A methionine sits amid the hydrophobic helical face of TsaB, the tRNA threonylcarbamoyltransferase dimerization subunit, here from Chloroflexota. This face, edged by basic residues, is the target of a 93-residue minibinder.

Target sequence: MLVAIDTATSHASLALHDGFRVRVEHTWETSRRHTVELMPRLVAALEQLGLGAEHLSGVAVTRGPGSFTGLRVGVALAKGLALARGLPLVGVPTLDVVAAAQGRDRRPLCAVLQAGRRRICVAIYRWRNGEWRMRQEPQLTTWASLVEKTTSPTLFCGEVDQEGAEALAALGELAVLLPAAARLRRAGFLAELAWQRLNRGETDDPATLAPIYLQYPAQ

Starting binder: MAQEVVRVVERYRRQQSNHDGSLINDILILAQRIYKESDESEDPPEVAEEKARQDFRDLINPAKVLVKEFGDGNLAAKKVLDSLLDEMEDVVN

A model of the two together, with the target as the first chain:
Amino acid sequence: MLVAIDTATSHASLALHDGFRVRVEHTWETSRRHTVELMPRLVAALEQLGLGAEHLSGVAVTRGPGSFTGLRVGVALAKGLALARGLPLVGVPTLDVVAAAQGRDRRPLCAVLQAGRRRICVAIYRWRNGEWRMRQEPQLTTWASLVEKTTSPTLFCGEVDQEGAEALAALGELAVLLPAAARLRRAGFLAELAWQRLNRGETDDPATLAPIYLQYPAQ
Amino acid sequence: MAQEVVRVVERYRRQQSNHDGSLINDILILAQRIYKESDESEDPPEVAEEKARQDFRDLINPAKVLVKEFGDGNLAAKKVLDSLLDEMEDVVN
């Protein structure tokens, strides 16, 4: 059983995945701290499946970009589980998770995170070899700058707020805002990406795994 | 109080390396963030301190759940983390 943890933003998600299917997935928005909500949900999910700690075989976690506290909490919990049970650990870029949820399309996919103070963090993906491949690394920008640079038909997903929805609507046919349900970061897809790496023998070192922060170094 | 919690975590971090040290370093970074937010708060000192106490409990309590429910798979790590979390909790309370 792989446990997948995403606390990168105020949208949190948790999944248990057995290598064949997602057995439990919780995705929720929190007005409280992620730490309070996540561990009880994990324990309850294992109990509901009739499973315990000995049934865990790996840990996946979003590693960023995202909120400073949210990312560090998630990474710390994942390292704690890996240390406690001797589990392989996989850190996954935050925006890869929402991109992985999207169906094949020839248009580029722009994945978005809120970055505070009316800034956004965006990455660009293109479909290649059966998956969304990141073409542009995550960058801080604004909706105004992003729409100015959008000159060909583009799909948009992730954390699109009201300002973003209005800005994209003004682009007409150049911007396709994916449905709200498709824009969630779901830990089921985090688990899928992590299983792919585990099956290739690719893991992260718990001694060195650290979050990626774009919001704070940009001072 | 918040500075004292940071000092406790810092002492444990210095005594550990590899995987234990990496996890304790994450705890230290989170504790340092809580201290910084309390120290820079515009709230009355009593309000800022109580917020910091709650922030520390929100860090400590889930970690205690993790160690209790999963820690039997690594008794050496469990012992160190139990000791660290107990000391942090003693300072907070």

The binder's helix 3 crosses that methionine, Met39, while helix 2 runs past the target's Arg72 and Lys79. All structures and binding outcomes here are computed predictions, not measurements. Each candidate is made from, and compared with, the best design so far, called the template.

## Candidate 1: H19V, N61F

Together, H19V and N61F are expected to enhance affinity. Valine keeps histidine's contacts with the target's Pro206 and Ala207 and adds Leu83. Asn61 had no steady partner, whereas phenylalanine rests against the target's Val36 and Pro40. Either hydrophobic addition could explain the gain, and both enter the template.

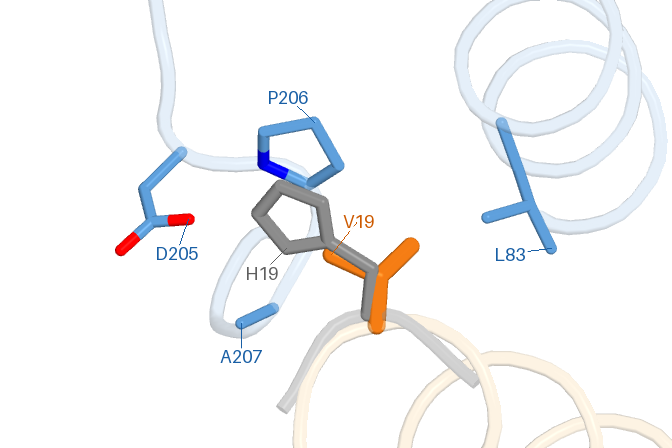
H19V beside target Leu83, Pro206 and Ala207, with the old side chain gray, the new one orange and target residues blue. Throughout, dashed lines are the polar contacts of just the one model drawn; only those that persist from model to model count as bonds in the text.

## Candidate 2: L66Y, D72Q

Pairing L66Y with D72Q is expected to reduce affinity sharply. Leu66 nestles among the target's Met39, Leu77, Gly80 and Leu81, while Asp72 only grazes Arg85. The candidate has no reliable bound structure, but tyrosine is plausibly too large and polar for leucine's niche.

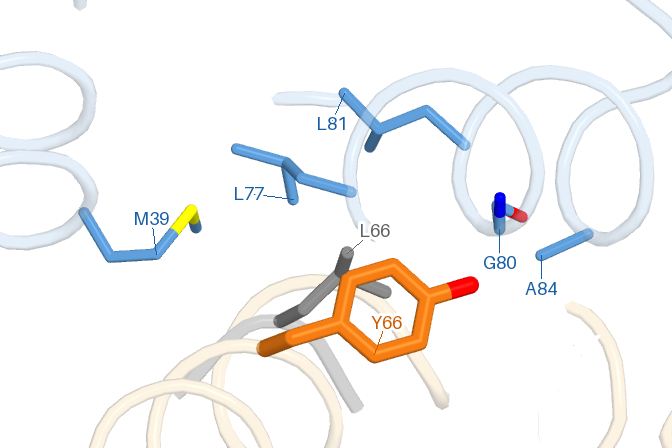
L66Y among target Met39, Leu77, Gly80 and Leu81.

## Candidate 3: I29K, L30Y, R33T, F70M

A large drop in affinity is expected from I29K, L30Y, R33T and F70M. The original helix 2 residues cover the target's Phe68, Thr69, Arg72 and Val73, and Phe70 fills a pocket that includes Leu42, Leu56 and Leu81. Both patches may suffer, so blame cannot be assigned.

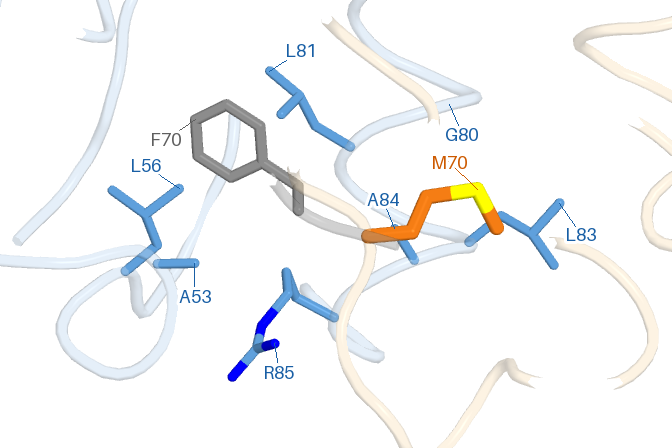
F70M, overlaid on the template's pose, near target Ala53, Leu56 and Leu81.

## Candidate 4: R33F, L66H

R33F and L66H are expected to reduce affinity greatly. The binder's Arg33 lies against target Phe68, a reasonable neighbor for phenylalanine. Suspicion therefore falls on polar histidine in Leu66's oily niche, though no dependable pose confirms this.

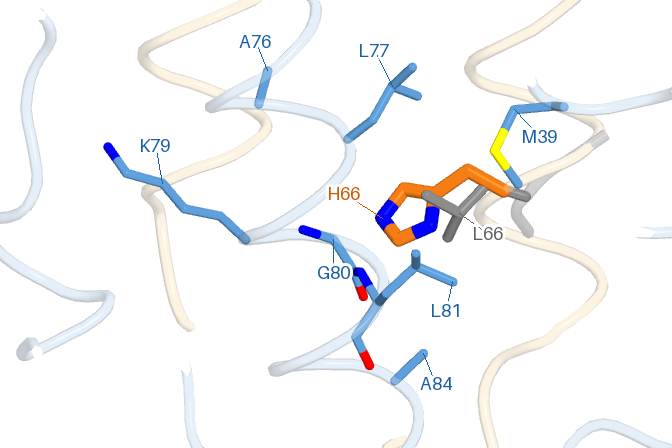
L66H, overlaid on the template's pose, near target Met39, Leu77 and Leu81.

## Candidate 5: D26W, I29Y, P62L, N74M

With D26W, I29Y, P62L and N74M, expected affinity falls steeply. Tryptophan cannot reproduce Asp26's salt bridges to the target's Arg72 and Lys79, and methionine lacks the amide with which Asn74 can hydrogen-bond to the backbone of target Leu83. Added bulk at binder positions 29 and 62 may also interfere.

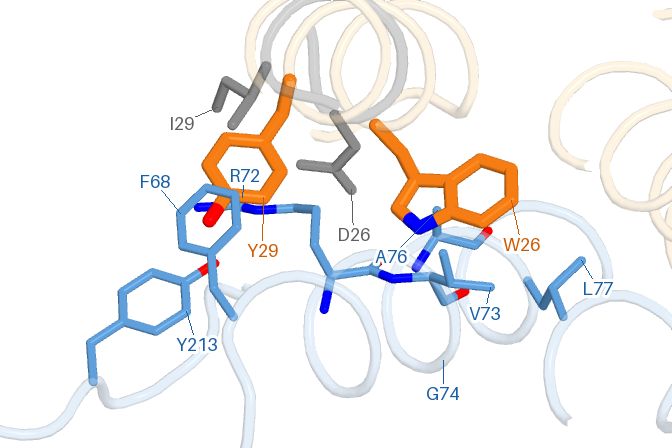
D26W and I29Y, overlaid on the template's pose, near target Phe68, Arg72 and Ala76.

## Candidate 6: I29E, D58W

I29E plus D58W is expected to reduce affinity severely. The first edit puts a charge where isoleucine leaned on the target's Phe68 and Arg72. The second removes a salt bridge to target Arg33 and adds a bulky ring. Without a trustworthy pose, both remain suspects.

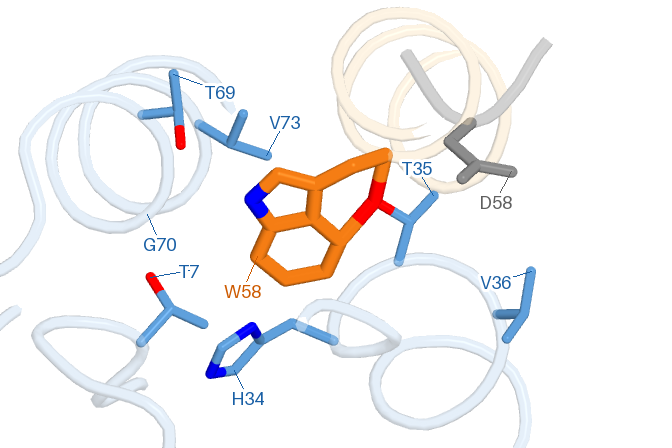
D58W near target Thr35, Val36 and Val73.

## Candidate 7: V19N, I29S

Much weaker binding is predicted for V19N with I29S. Val19 touches the target's Leu83, Pro206 and Ala207, and Ile29 meets Phe68 and Arg72. Small polar replacements probably cover these surfaces poorly.

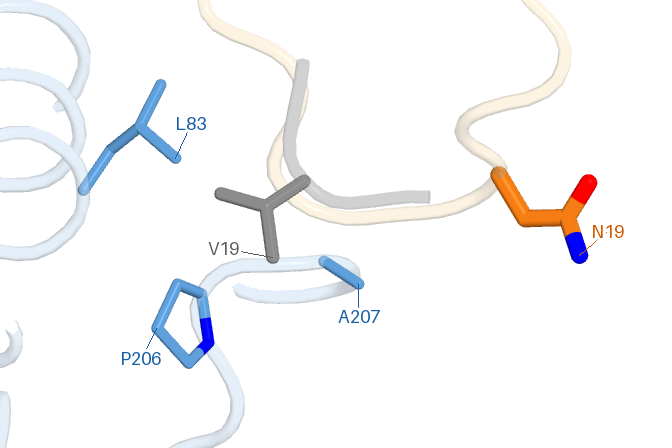
V19N, overlaid on the template's pose, beside target Leu83, Pro206 and Ala207.

## Candidate 8: D58S, N74S

Two serine edits, D58S and N74S, are expected to reduce affinity substantially. Serine lacks Asp58's charge for target Arg33 and may be too short to match Asn74's hydrogen bond to the target's Leu83 backbone. The loss suggests that polar contacts matter too.

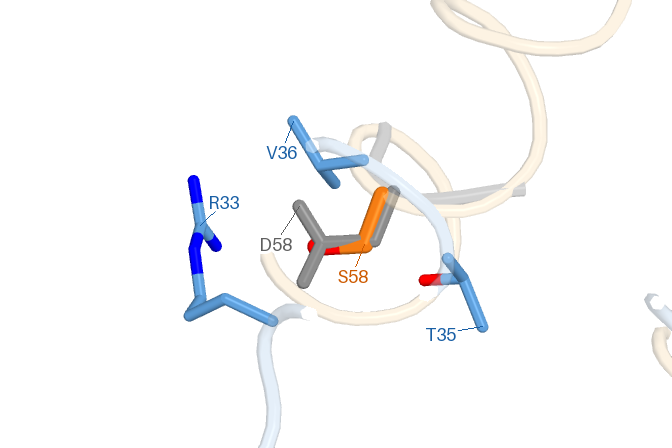
D58S, overlaid on the template's pose, near target Arg33, Thr35 and Val36.

## Candidate 9: N18G, V65I

N18G with V65I is expected to enhance affinity. Isoleucine keeps valine's contact with target Met39 and extends to Pro40. Glycine, like asparagine, only brushes target Ala207, but might relax the binder's loop. Elsewhere, the binder's Asp20 now reaches Leu83 and its Pro62 settles against Met39. Both edits carry forward.

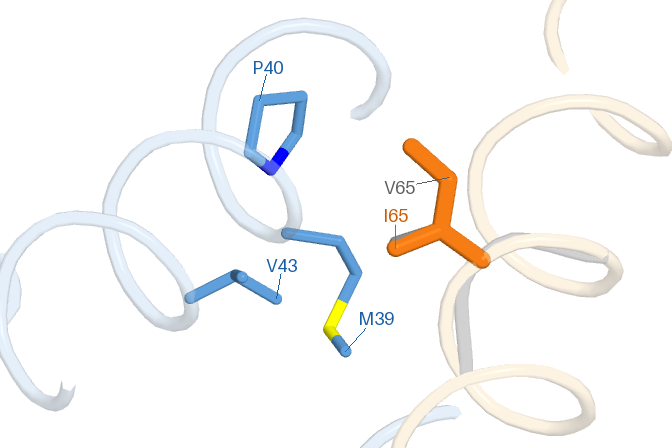
V65I beside target Met39, Pro40 and Val43.

## Candidate 10: V19Y, G73Y

Introducing V19Y and G73Y is expected to reduce affinity markedly. Val19 already fits against the target's Leu83, Pro206 and Ala207, and Gly73 skims Ala84 and Arg85. A large ring at either position could push the proteins apart.

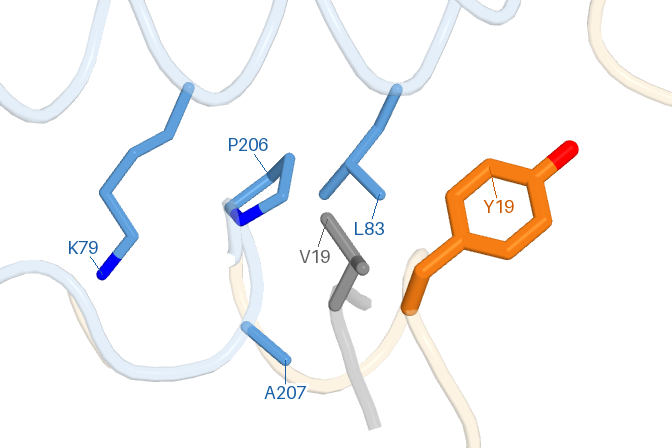
V19Y near target Lys79, Leu83, Pro206 and Ala207.

## Candidate 11: D20L, P62T, A63F, I65V

The combination of D20L, P62T, A63F and I65V is expected to enhance affinity. Leu20 gives target Leu83 a nonpolar partner in place of an acid. Thr62 trades proline's Met39 contact for target Leu77 and a hydrogen bond to the Thr35 backbone. Phe63 reaches the target's Ala76 and Leu77, where alanine had no steady contact.

These gains apparently outweigh Val65 losing target Pro40 and Phe70 losing target Arg85. This candidate becomes the template.

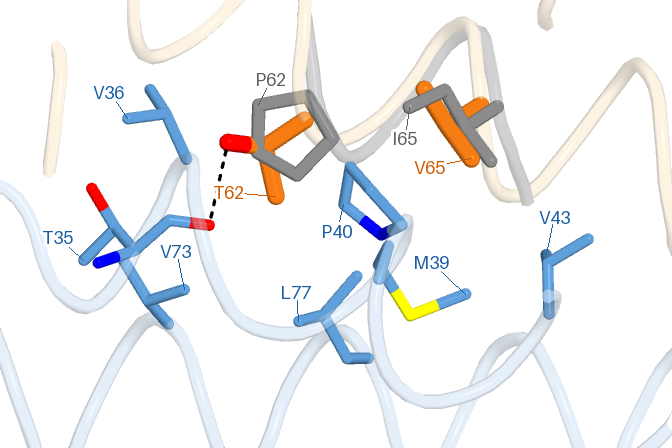
P62T and I65V near target Thr35, Met39, Pro40 and Leu77.

## Candidate 12: I29M, R33W, Q54W, D58Y

I29M, R33W, Q54W and D58Y leave expected affinity about the same. Met29 preserves isoleucine's contacts, and Trp33 adds target Thr69 to Phe68. Binder positions 54 and 58 both release target Arg33, though Tyr58 still touches Val36. That salt bridge seems dispensable here, or its loss is offset. The template stays.

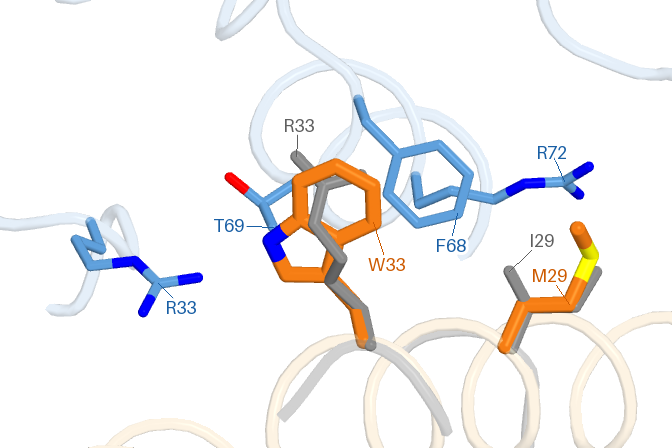
I29M and R33W beside target Phe68, Thr69 and Arg72.

## Candidate 13: R33H, Y35K, E46D, T62P

Little change in affinity is expected from R33H, Y35K, E46D and T62P. His33 still meets target Phe68, and binder positions 35 and 46 have no steady target contact before or after. Pro62 gives up threonine's hydrogen bond but retains target Leu77. None of these edits is kept.

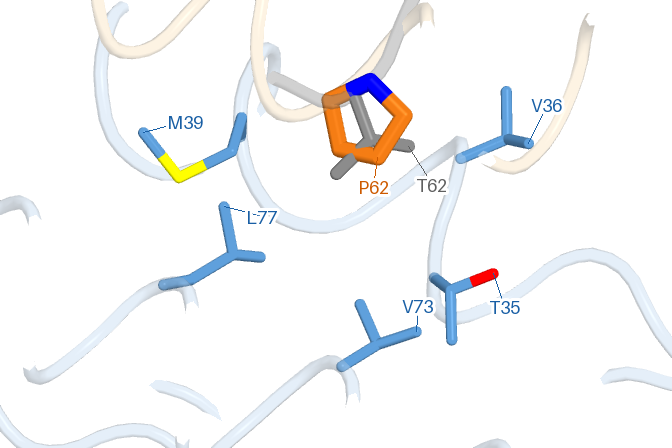
T62P near target Thr35, Met39 and Leu77.

## Candidate 14: D26E, R33E

D26E and R33E are expected to leave affinity essentially unchanged. The longer Glu26 maintains the salt bridges to the target's Arg72 and Lys79, and Glu33 still lies against target Phe68 despite the reversed charge. The template is retained.

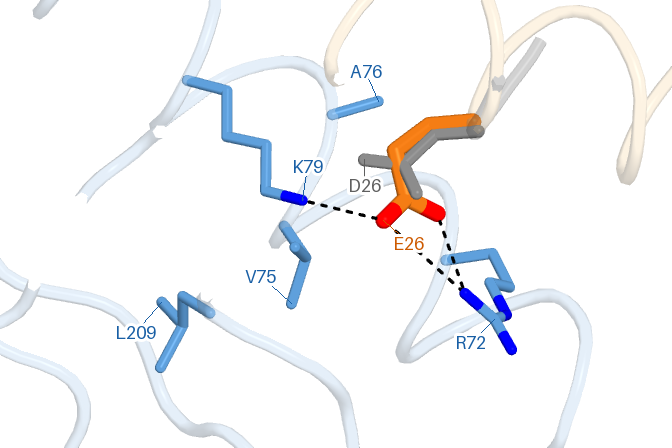
D26E beside target Arg72, Ala76 and Lys79.

## Candidate 15: D26E, R33L

When D26E comes with R33L, predicted affinity again holds level, and the template stands. Glu26 keeps the salt bridges, while Leu33 touches target Thr69 as well as Phe68. An acid and a hydrocarbon faring alike suggests that binder position 33 is permissive.

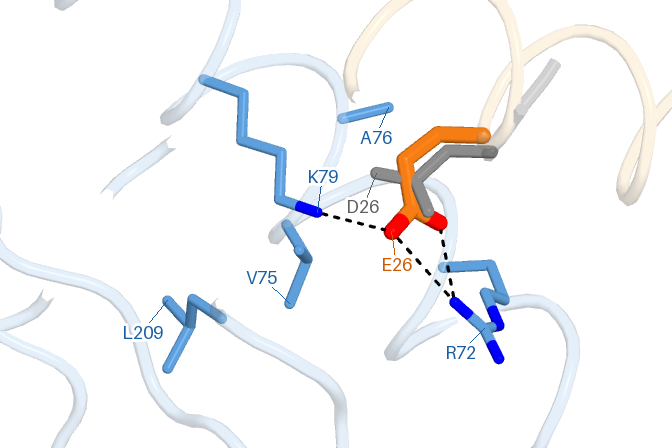
D26E with target Arg72, Val75, Ala76 and Lys79.

## Candidate 16: N25E, Y35K, T62P, E69R

No appreciable shift in affinity is expected for N25E, Y35K, T62P and E69R. Binder positions 25 and 35 remain without steady partners, and Arg69 keeps target Val43 while adding a salt bridge to Glu47. That gain may be canceled as Thr62's hydrogen bond disappears and the binder's Lys51 nears the like-charged target Arg32. The edits are not adopted.

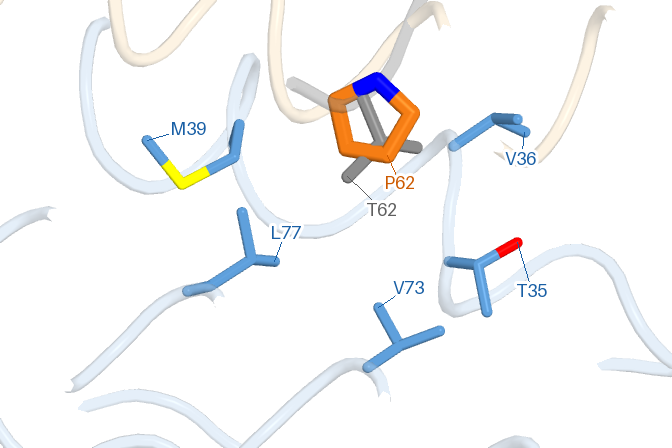
T62P with target Thr35, Val36 and Leu77.

## What the predictions favor

Candidate 11 is the best design overall. It carries N18G, H19V, D20L, N61F, P62T and A63F, which together are expected to enhance affinity greatly over the start.

Final binder: MAQEVVRVVERYRRQQSGVLGSLINDILILAQRIYKESDESEDPPEVAEEKARQDFRDLIFTFKVLVKEFGDGNLAAKKVLDSLLDEMEDVVN

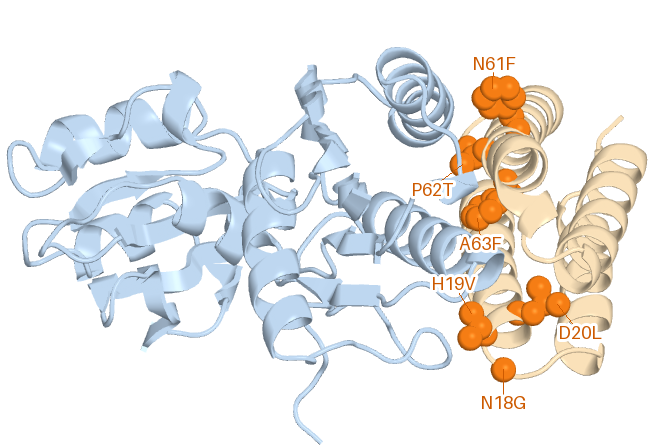
The final complex, with the target pale blue, the binder pale orange and side chains that differ from the start as orange spheres.

The predictions favor broad hydrophobic coverage, although edits always came in groups, so each residue's role is inferred. On binder helix 3, that means Leu66 and Phe70 in the pockets around target Met39, phenylalanines at 61 and 63, threonine or proline at 62, and valine or isoleucine at 65. On helix 2, it means moderately sized nonpolar residues at 19, 20, 29 and 30.

Around this core, the favored binders keep an acid at 26 for the target's Arg72 and Lys79, with Ser22 and Asn74 hydrogen-bonding to the target backbone. Binder position 33 accepts varied chemistry, and Asp58 can give way to tyrosine in at least one combination. The edits to avoid are those seen in the weakest predictions: polar rings at 66, tyrosine or asparagine at 19, polar or charged residues at 29, serine or tryptophan at 58, and loss of the acid at 26 or the amide at 74.